# Reshaping a nanobody against a Paenibacillus NIPSNAP domain-containing protein

Our target was a NIPSNAP domain-containing protein from Paenibacillus.

Target sequence: MNKVFVEYRIDGEAREDYLQFMQSMGEGARFELYEGTDQPNLFVELWSGLDKEGYLRLKEERLNEETGPWAKLNGMVSGGKDKVHIWHFQKVR

Starting nanobody, numbered sequentially along the chain: QVQLQESGGGLVQAGGSLRLSCAVSGSGFYIFFTDWYRQAPGKQRELVASLSRGGYAGYADSVKGRFTITRDNAKNTVYLQMNSLKPEDTAVYYCHADDSDTGNYRDAEHYWGQGTQVTVSS

Folding the sequences together gives this model.
């Protein structure tokens, strides 16, 4: 089963707005959201069941759509969208 | 519903400043973001600045340090202060709001102002 990890750090001043935005998006069934236990405001989204084509579409949507909702989330990321890290992993075992 | 009215555009020389205003009116709604977009001739509309409901401001890289978005809640008005203007900033600037009567962003409706022209001469 392939996974996509999306990792970024949210600006501390944006934290409350970020969490409210993510809750209002209703995306809980599409991915799990984690925060670093020792790294406040470091978030990881875990997406399941995306093949290579799904991963590439997600990456394009997350980083390059100026009028989509993710452009606003990227504005909350410390260092901007260049610090939104997206990786596609294949299960090894 | 939400209505948006921009003002403050005009002609300015490079290095100058302008302040755009967006008056927000209407009732019975929940706005997640109030934003400024711009569209230069022959280009796609691009996000310039965004102000979240909680007041967090985000900016496009091309305007960081020069533009500031703010809100006056008493006047229901959002401002874009544009300093150190360049000819490349020439565009129609649009106020935008996403609003939902349910509080869910996925159900949000998108409202646009009519636009205000900003022209920066060299």
């Amino acid at each position: 089963m392939n996974k996509v990890f999306v990792e970024y750090r949210i600006d501390g001043e944006a934290r409350e707005d970020y969490l409210q935005f993510m809750q209002s998006m209703g995306e809980g069934a599409r991915f799990e959201l984690y925060e670093g236990t020792d790294q406040p405001n470091l978030f990881v989204e875990l997406w399941s069941g995306l093949d290579k084509e799904g991963y590439l579409r997600l990456k394009e949507e997350r980083l390059n759509e100026e009028t989509g909702p993710w452009a606003k989330l990227n504005g909350m990321v410390s260092g901007g969208k260049d610090k939104v890290h997206i990786w596609h992993f294949q299960k090894v075992r | 519903q939400v209505q948006l009215q921009e003002s403050g555009g005009g002609l300015v020389q490079a290095g100058g400043s302008l302040r755009l205003s967006c008056a927000v009116s209407g009732s019975g709604f929940y706005i997640f973001f109030t934003d400024w977009y711009r569209q230069a001739p022959g280009k796609q509309r691009e996000l310039v600045a965004s102000l979240s409901r909680g007041g967090y401001a985000g900016y496009a890289d091309s305007v960081k340090g020069r533009f500031t978005i703010t809100r006056d809640n008493a006047k229901n008005t959002v401002y874009l202060q544009m300093n150190s203007l360049k000819p490349e900033d020439t565009a129609v600037y649009y106020c935008h709001a996403d609003d939902s009567d349910t509080g869910n962003y996925r159900d949000a409706e998108h409202y646009w102002g009519q636009g205000t022209q900003v022209t920066v001469s060299s």

Every structure and binding change here was computed, and none was measured.

## 1. Positions 54 and 58

Judged against the starting design, swapping the nanobody's glycine 54 to asparagine and glycine 58 to serine improved predicted binding. Both sit in CDR2. Gly54 had offered the target's Asp17 only a backbone hydrogen bond. Asn54 kept it and added side-chain bonds to Asp17 and Gln20, a natural job for an amide beside a polar helix. Ser58 settled against the target's Gly75, although the nanobody's Phe33 lost touch with Met76. Either swap could have helped, and the pair became our parent, the design to build on.

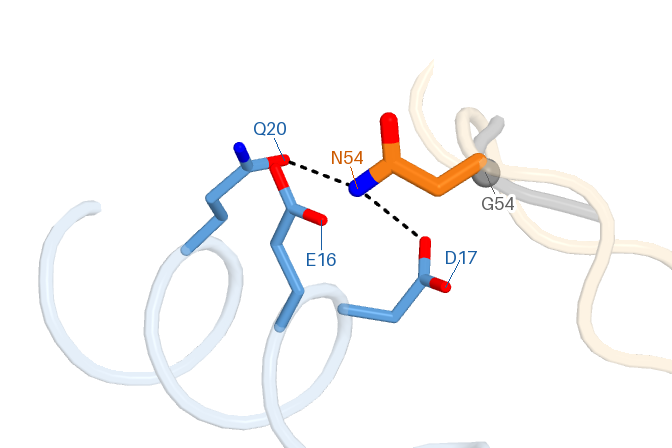
Glycine 54 to asparagine beside Glu16, Asp17 and Gln20, with the old side chain gray, the new one orange and target residues blue. The close-ups each come from a single predicted structure, whose polar contacts are dashed; the text counts only contacts that most of the models share.

## 2. Positions 50 and 106

Given serine 50 to arginine and arginine 106 to threonine, the variant was expected to fall far short of the parent. It had no reliable placement on the target, so we can reason only from the old contacts. Arg106, in CDR3, had lain against the target's Met25 and bonded to its backbone, a long reach for threonine. Arg50, in CDR2, may also have brought positive charge too near the target's Lys72.

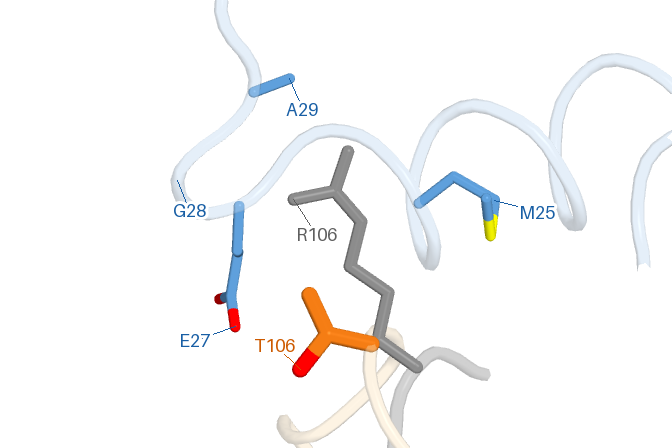
Arginine 106 to threonine, laid onto the parent's pose near the target's Met25, Glu27, Gly28 and Ala29.

## 3. Positions 30, 32 and 56

Introducing tyrosine 30 to glutamate, phenylalanine 32 to histidine and tyrosine 56 to leucine sharply lowered predicted binding, and the docking became uncertain. In CDR1, Tyr30 had only grazed the target's Gln20, while Phe32 rested on Ser24. Tyr56, in CDR2, had more to lose: it hydrogen-bonded to the target's Asp11 and covered Glu13, Ala14 and Met76. Leucine has neither the hydroxyl nor the broad ring, which makes it a plausible suspect.

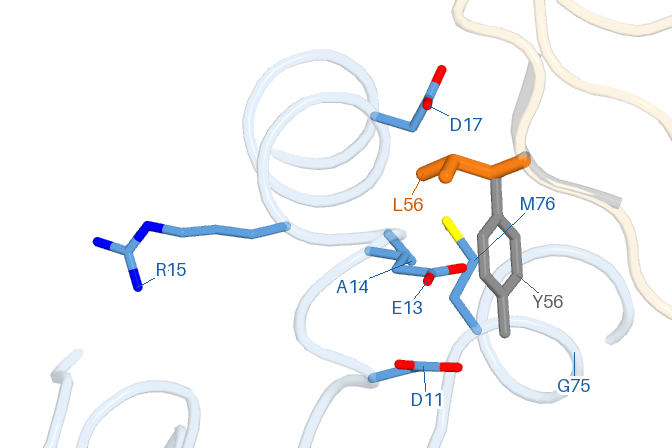
Tyrosine 56 to leucine, laid onto the parent's pose near the target's Asp11, Glu13, Ala14 and Met76.

## 4. Positions 52 and 53

Next came serine 52 to arginine and arginine 53 to threonine, both in CDR2: probably a much worse binder, with no dependable pose. Ser52 had sat against the target's Asp17 and hydrogen-bonded to it, while Arg53 only brushed that residue. Arginine might seem a good partner for aspartate, but it may not fit where a serine sufficed.

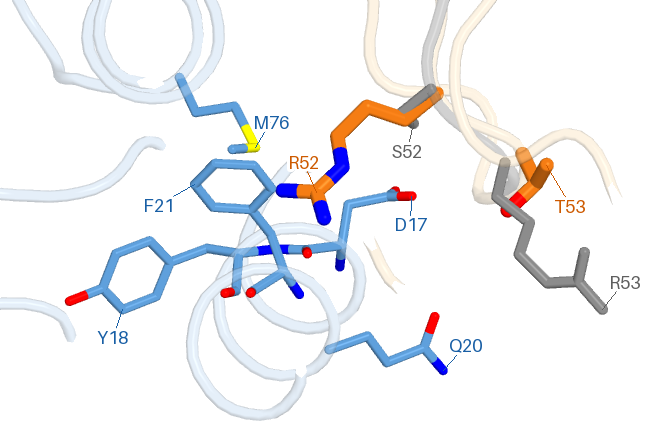
Serine 52 to arginine and arginine 53 to threonine, laid onto the parent's pose near the target's Asp17, Gln20 and Phe21.

## 5. Positions 30 and 33

Against the parent, tyrosine 30 to leucine with phenylalanine 33 to isoleucine greatly diminished predicted binding, leaving the complex unresolved. Tyr30 was peripheral, but Phe33, also in CDR1, had pressed against the target's Phe21 and Lys72. Isoleucine is hydrophobic too, yet its branched shape may be a poor substitute for a flat ring.

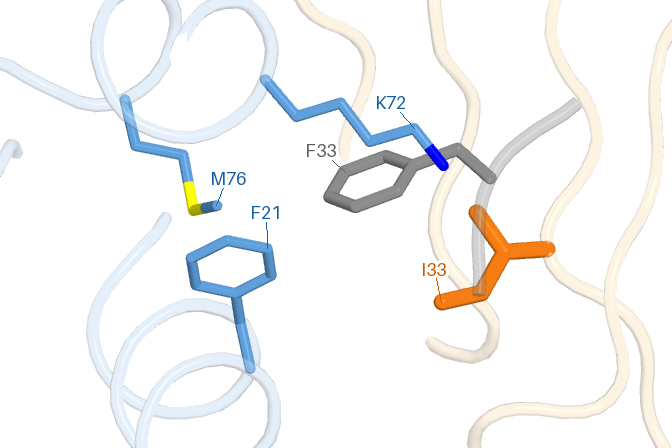
Phenylalanine 33 to isoleucine, with the target's Phe21, Lys72 and Met76.

## 6. Positions 33, 52 and 56

With phenylalanine 33 to isoleucine, serine 52 to asparagine and tyrosine 56 to leucine, the variant was expected to trail the parent badly. No trustworthy arrangement emerged. These swaps removed the rings facing the target's Phe21 and Asp11 and enlarged the serine beside Asp17, so we could not apportion the blame.

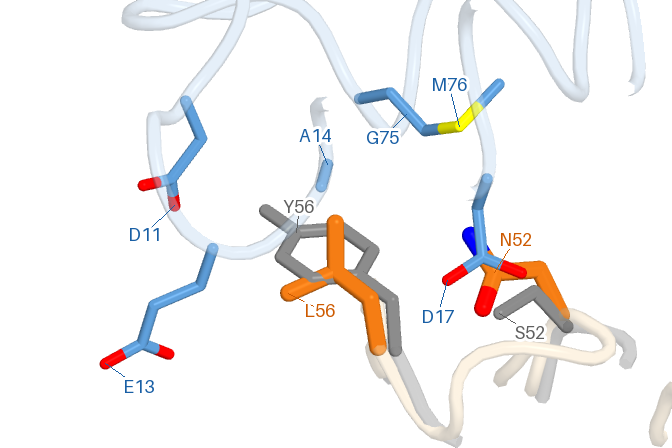
Tyrosine 56 to leucine and serine 52 to asparagine, laid onto the parent's pose near the target's Asp11, Ala14, Asp17 and Met76.

## 7. Positions 33 and 98

Introducing phenylalanine 33 to threonine and aspartate 98 to glutamate cut predicted binding steeply and left the pose in doubt. Asp98, in CDR3, had formed a salt bridge with the target's Lys72, and glutamate preserved the charge while adding length. Threonine was the more drastic change, presumably too small to cover Phe21.

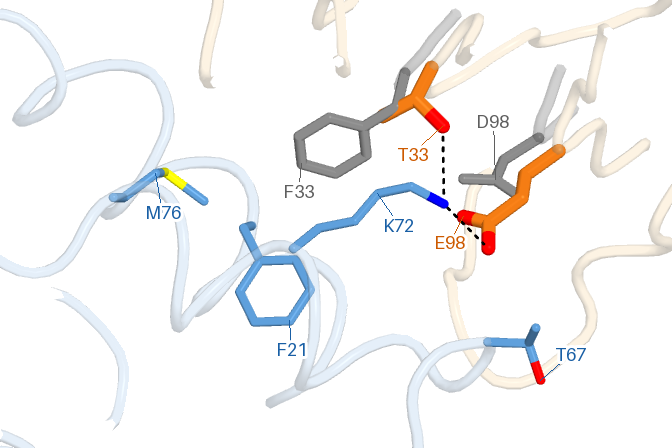
Phenylalanine 33 to threonine and aspartate 98 to glutamate, with the target's Phe21, Thr67, Lys72 and Met76.

## 8. Positions 52 and 96

Then came serine 52 to glutamine and histidine 96 to arginine: probably a far weaker binder, and one that could not be placed with confidence. Glutamine again put bulk beside the target's Asp17. His96, in CDR3, had skimmed the target's Lys72, so arginine there risked repulsion.

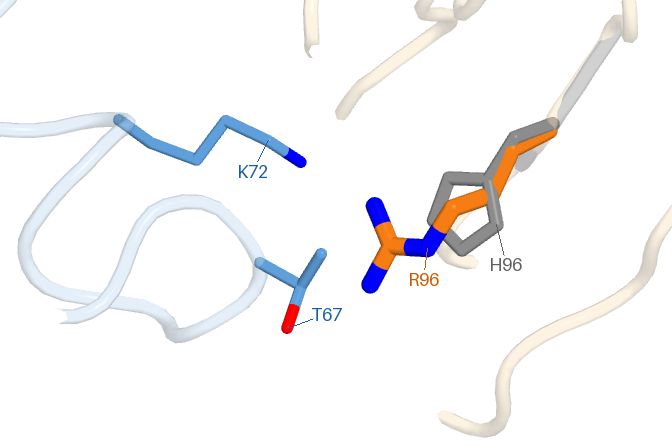
Histidine 96 to arginine, laid onto the parent's pose near the target's Thr67 and Lys72.

## 9. Positions 33, 103 and 106

Judged against the parent, phenylalanine 33 to glutamate, glycine 103 to glutamine and arginine 106 to threonine severely reduced predicted binding. With no credible pose, the explanation is tentative. Glutamate offered a charge to the target's hydrophobic Phe21. The CDR3 swaps may have disturbed Gly103's backbone bond to the target's Ser24 and Arg106's hold on Met25. None of steps 2 through 9 was carried forward.

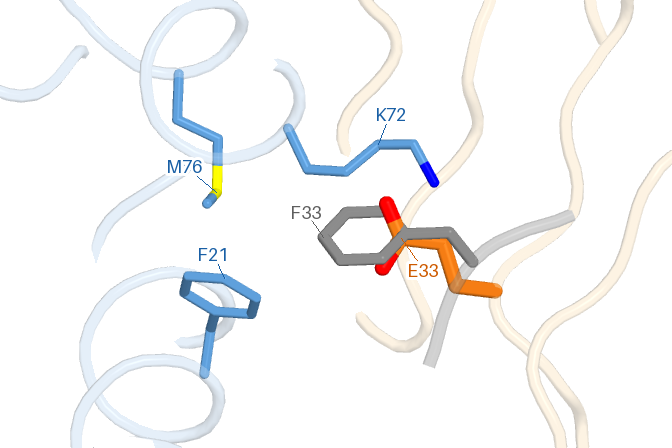
Phenylalanine 33 to glutamate, laid onto the parent's pose near the target's Phe21, Lys72 and Met76.

## 10. Positions 30 and 96

Given tyrosine 30 to phenylalanine and histidine 96 to tyrosine, the variant was expected to surpass the parent. Tyr96 lay against the target's Lys72 and hydrogen-bonded to it. Tyrosine suits lysine, with a ring for the carbon chain and a hydroxyl for the charged tip. Phe30 closed onto the target's Gln20, and Phe33 regained Met76. Those gains apparently outweighed losing Asp98's salt bridge and Asn54's bond to Gln20. Both swaps entered the parent.

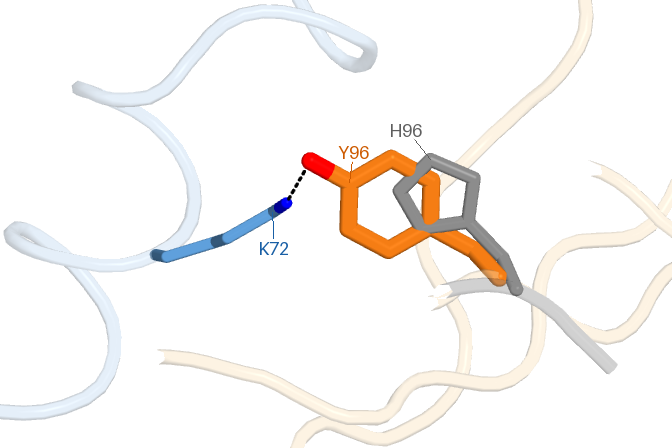
Histidine 96 to tyrosine beside the target's Lys72.

## 11. Positions 56, 58 and 106

Introducing tyrosine 56 to asparagine, serine 58 to threonine and arginine 106 to glutamine lowered predicted binding drastically. The variant found no convincing position, and we set it aside. Asparagine can hydrogen-bond, but could hardly span the target's Asp11 and Met76 as Tyr56 had. The other swaps altered the residues resting on the target's Gly75 and Met25, and may have contributed.

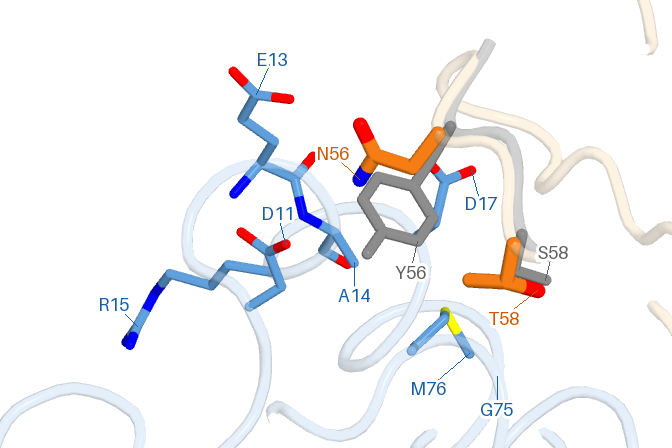
Tyrosine 56 to asparagine and serine 58 to threonine, laid onto the parent's pose near the target's Asp11, Ala14, Gly75 and Met76.

## 12. Positions 50 and 96

Next were serine 50 to asparagine and tyrosine 96 to histidine: probably a much poorer binder. Asn50, like serine, scarcely reached the target's Lys72, and His96 gave up tyrosine's hold on it. Asp98's salt bridge returned, but Phe30 left the target's Gln20, Phe33 left Met76, and Asp35 no longer lay snugly against Lys72. We kept the parent.

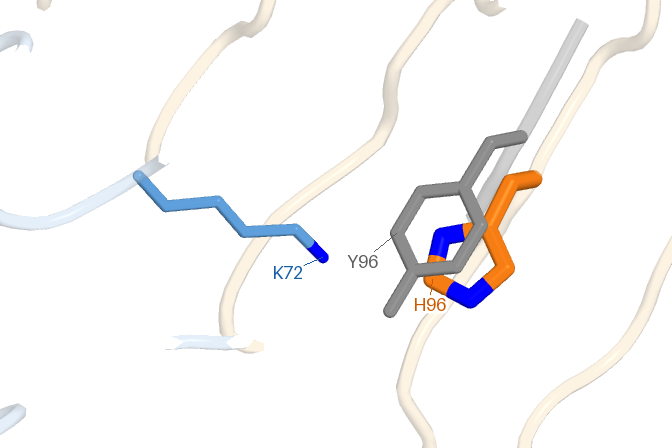
Tyrosine 96 to histidine beside the target's Lys72.

## 13. Positions 28, 35 and 99

Compared with the parent, glycine 28 to isoleucine, aspartate 35 to serine and aspartate 99 to arginine improved predicted binding. Positions 28 in CDR1 and 99 in CDR3 had no lasting target contact before or after. Ser35, in CDR1, surrendered a salt bridge to the target's Lys72, but framework Tyr37 now bonded to that lysine and leaned against both it and Glu66. Perhaps the smaller serine made room. Tyr96 lost its hydrogen bond to Lys72, and Phe30 left Gln20. All three swaps went forward, with the credit undivided.

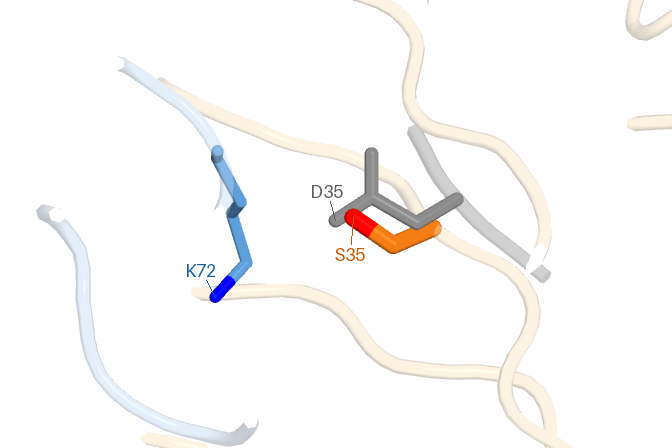
Aspartate 35 to serine beside the target's Lys72.

## 14. Positions 29 and 50

Given phenylalanine 29 to serine and serine 50 to asparagine, the variant was expected to outdo the parent. Position 29, in CDR1, made no steady contact either way. Asn50 now nestled against the target's Lys72, as it had not in step 12. Having Ser35 and Tyr96 around that lysine may have made the difference, though Ser29 could have helped indirectly. This became the parent.

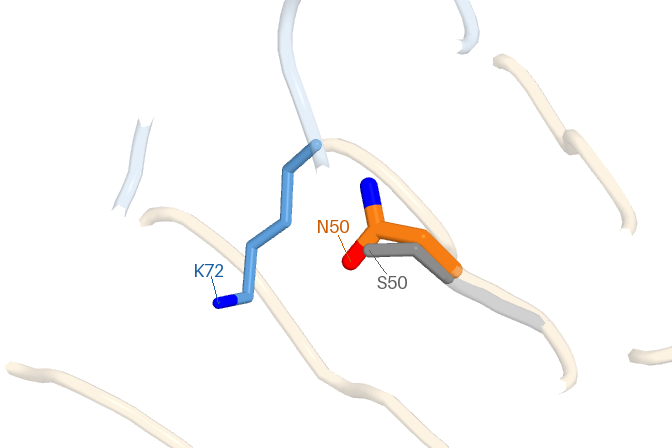
Serine 50 to asparagine beside the target's Lys72.

## 15. Positions 30 and 96

Introducing phenylalanine 30 to glycine and tyrosine 96 to histidine lowered predicted binding. Position 30 was by now clear of the target. His96 traded close packing for a hydrogen bond to the target's Lys72, which also gained a bond from Ser35 and a salt bridge from Asp98. But Tyr37 lost its Lys72 bond and its packing against Glu66, and Arg53 lost a backbone bond to Asp17. The new polar contacts apparently did not compensate, and the parent stayed.

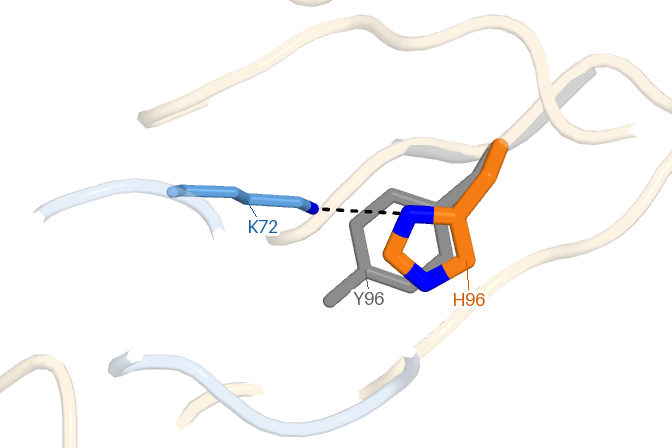
Tyrosine 96 to histidine, with the target's Lys72.

## 16. Positions 34 and 96

Then came threonine 34 to methionine and tyrosine 96 to histidine: probably a worse binder. Position 34, in CDR1, stayed off the target. His96, Ser35 and Asp98 again engaged the target's Lys72, while Tyr37 and Arg53 again lost their bonds. The repeat pointed to the missing tyrosine, although that swap was never tested alone. Neither change was kept.

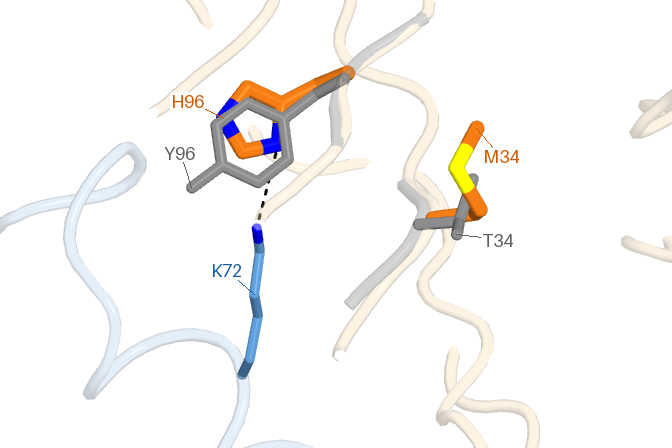
Tyrosine 96 to histidine and threonine 34 to methionine, with the target's Lys72.

## 17. Positions 50 and 106

Judged against the parent, asparagine 50 to glutamine and arginine 106 to asparagine greatly diminished predicted binding. Gln50 added a hydrogen bond to the backbone of the target's Lys72. Asn106 bonded to the backbone of Met25 but lacked arginine's packing against Met25 and Gly28. The pose shifted, with Phe33 leaving the target's Met76 and framework Leu47 leaving Ala71 and Lys72. The lost fit seemed to matter more than the new bonds, and we retained the parent.

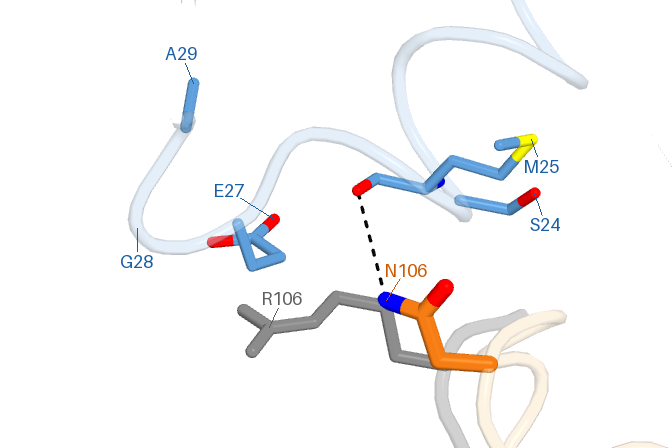
Arginine 106 to asparagine near the target's Ser24, Met25, Glu27 and Gly28.

## 18. Positions 50 and 54

Given asparagine 50 to leucine and asparagine 54 to methionine, the variant was expected to fall far below the parent. Leu50 still touched the target's Lys72. Met54 spread across Glu16, Asp17 and Gln20, but offered these polar residues a greasy side chain and lost the Gln20 bond. Ser58 and Tyr96 found bonds to the target's backbone, while Tyr37 lost its Lys72 bond and Leu47 lost Glu66 and Ala71. These mixed changes only partly explained so large a drop.

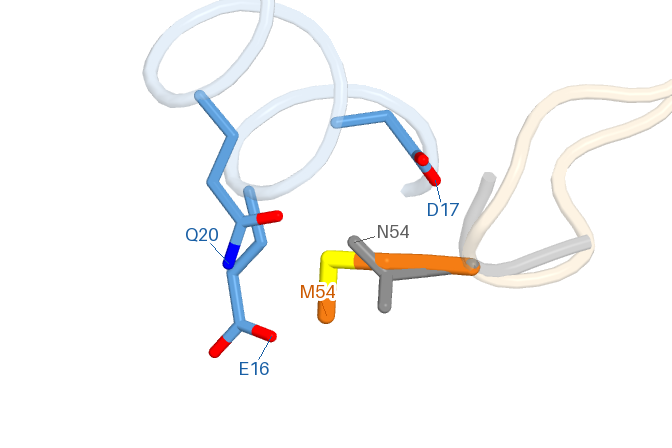
Asparagine 54 to methionine beside the target's Glu16, Asp17 and Gln20.

## The final design and what the target wants

The best design came from step 14. It carried the swaps from steps 1, 10, 13 and 14, had a confidently modelled interface, and was predicted to bind far better than the start.

Final nanobody: QVQLQESGGGLVQAGGSLRLSCAVSGSISFIFFTSWYRQAPGKQRELVANLSRNGYASYADSVKGRFTITRDNAKNTVYLQMNSLKPEDTAVYYCYADRSDTGNYRDAEHYWGQGTQVTVSS

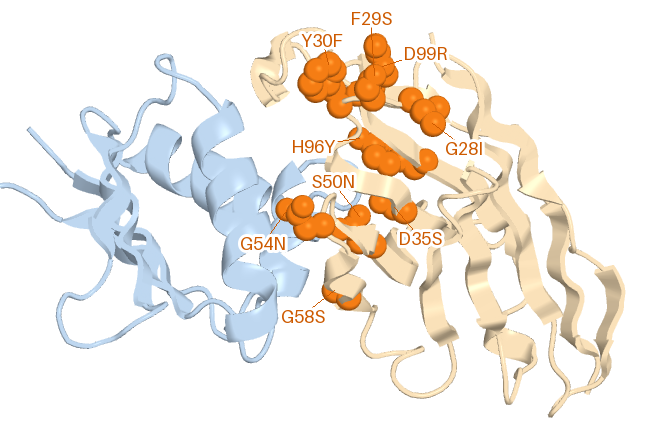
The whole final complex, with the target pale blue, the nanobody pale orange and side chains that differ from the start as orange spheres.

So what does this target want? Swaps always came in groups, so these preferences are inferences. The predictions favor aromatic rings on its helices: the nanobody's Phe33 against Phe21, Lys72 and Met76, and Tyr56 reaching from Asp11 to Met76. Phe32 and Tyr105, the latter never varied, covered the patch around the target's Ser24, with the long Arg106 beside them on Met25 and Gly28.

At the target's Asp17 and Gln20, the predictions favor compact polar side chains, namely Ser52 and Asn54, with Ser58 resting on Gly75 nearby. Around the target's Lys72, they favor a close, uncharged surround of Tyr37, Leu47, Asn50 and Tyr96, with a small serine at 35, even at the expense of salt bridges.

They argue against removing the rings at nanobody positions 33 and 56, enlarging 52, shortening 106, returning 96 to histidine, or placing arginine next to the target's Lys72. Above all, they favor preserving the overall fit over adding a hydrogen bond at its expense.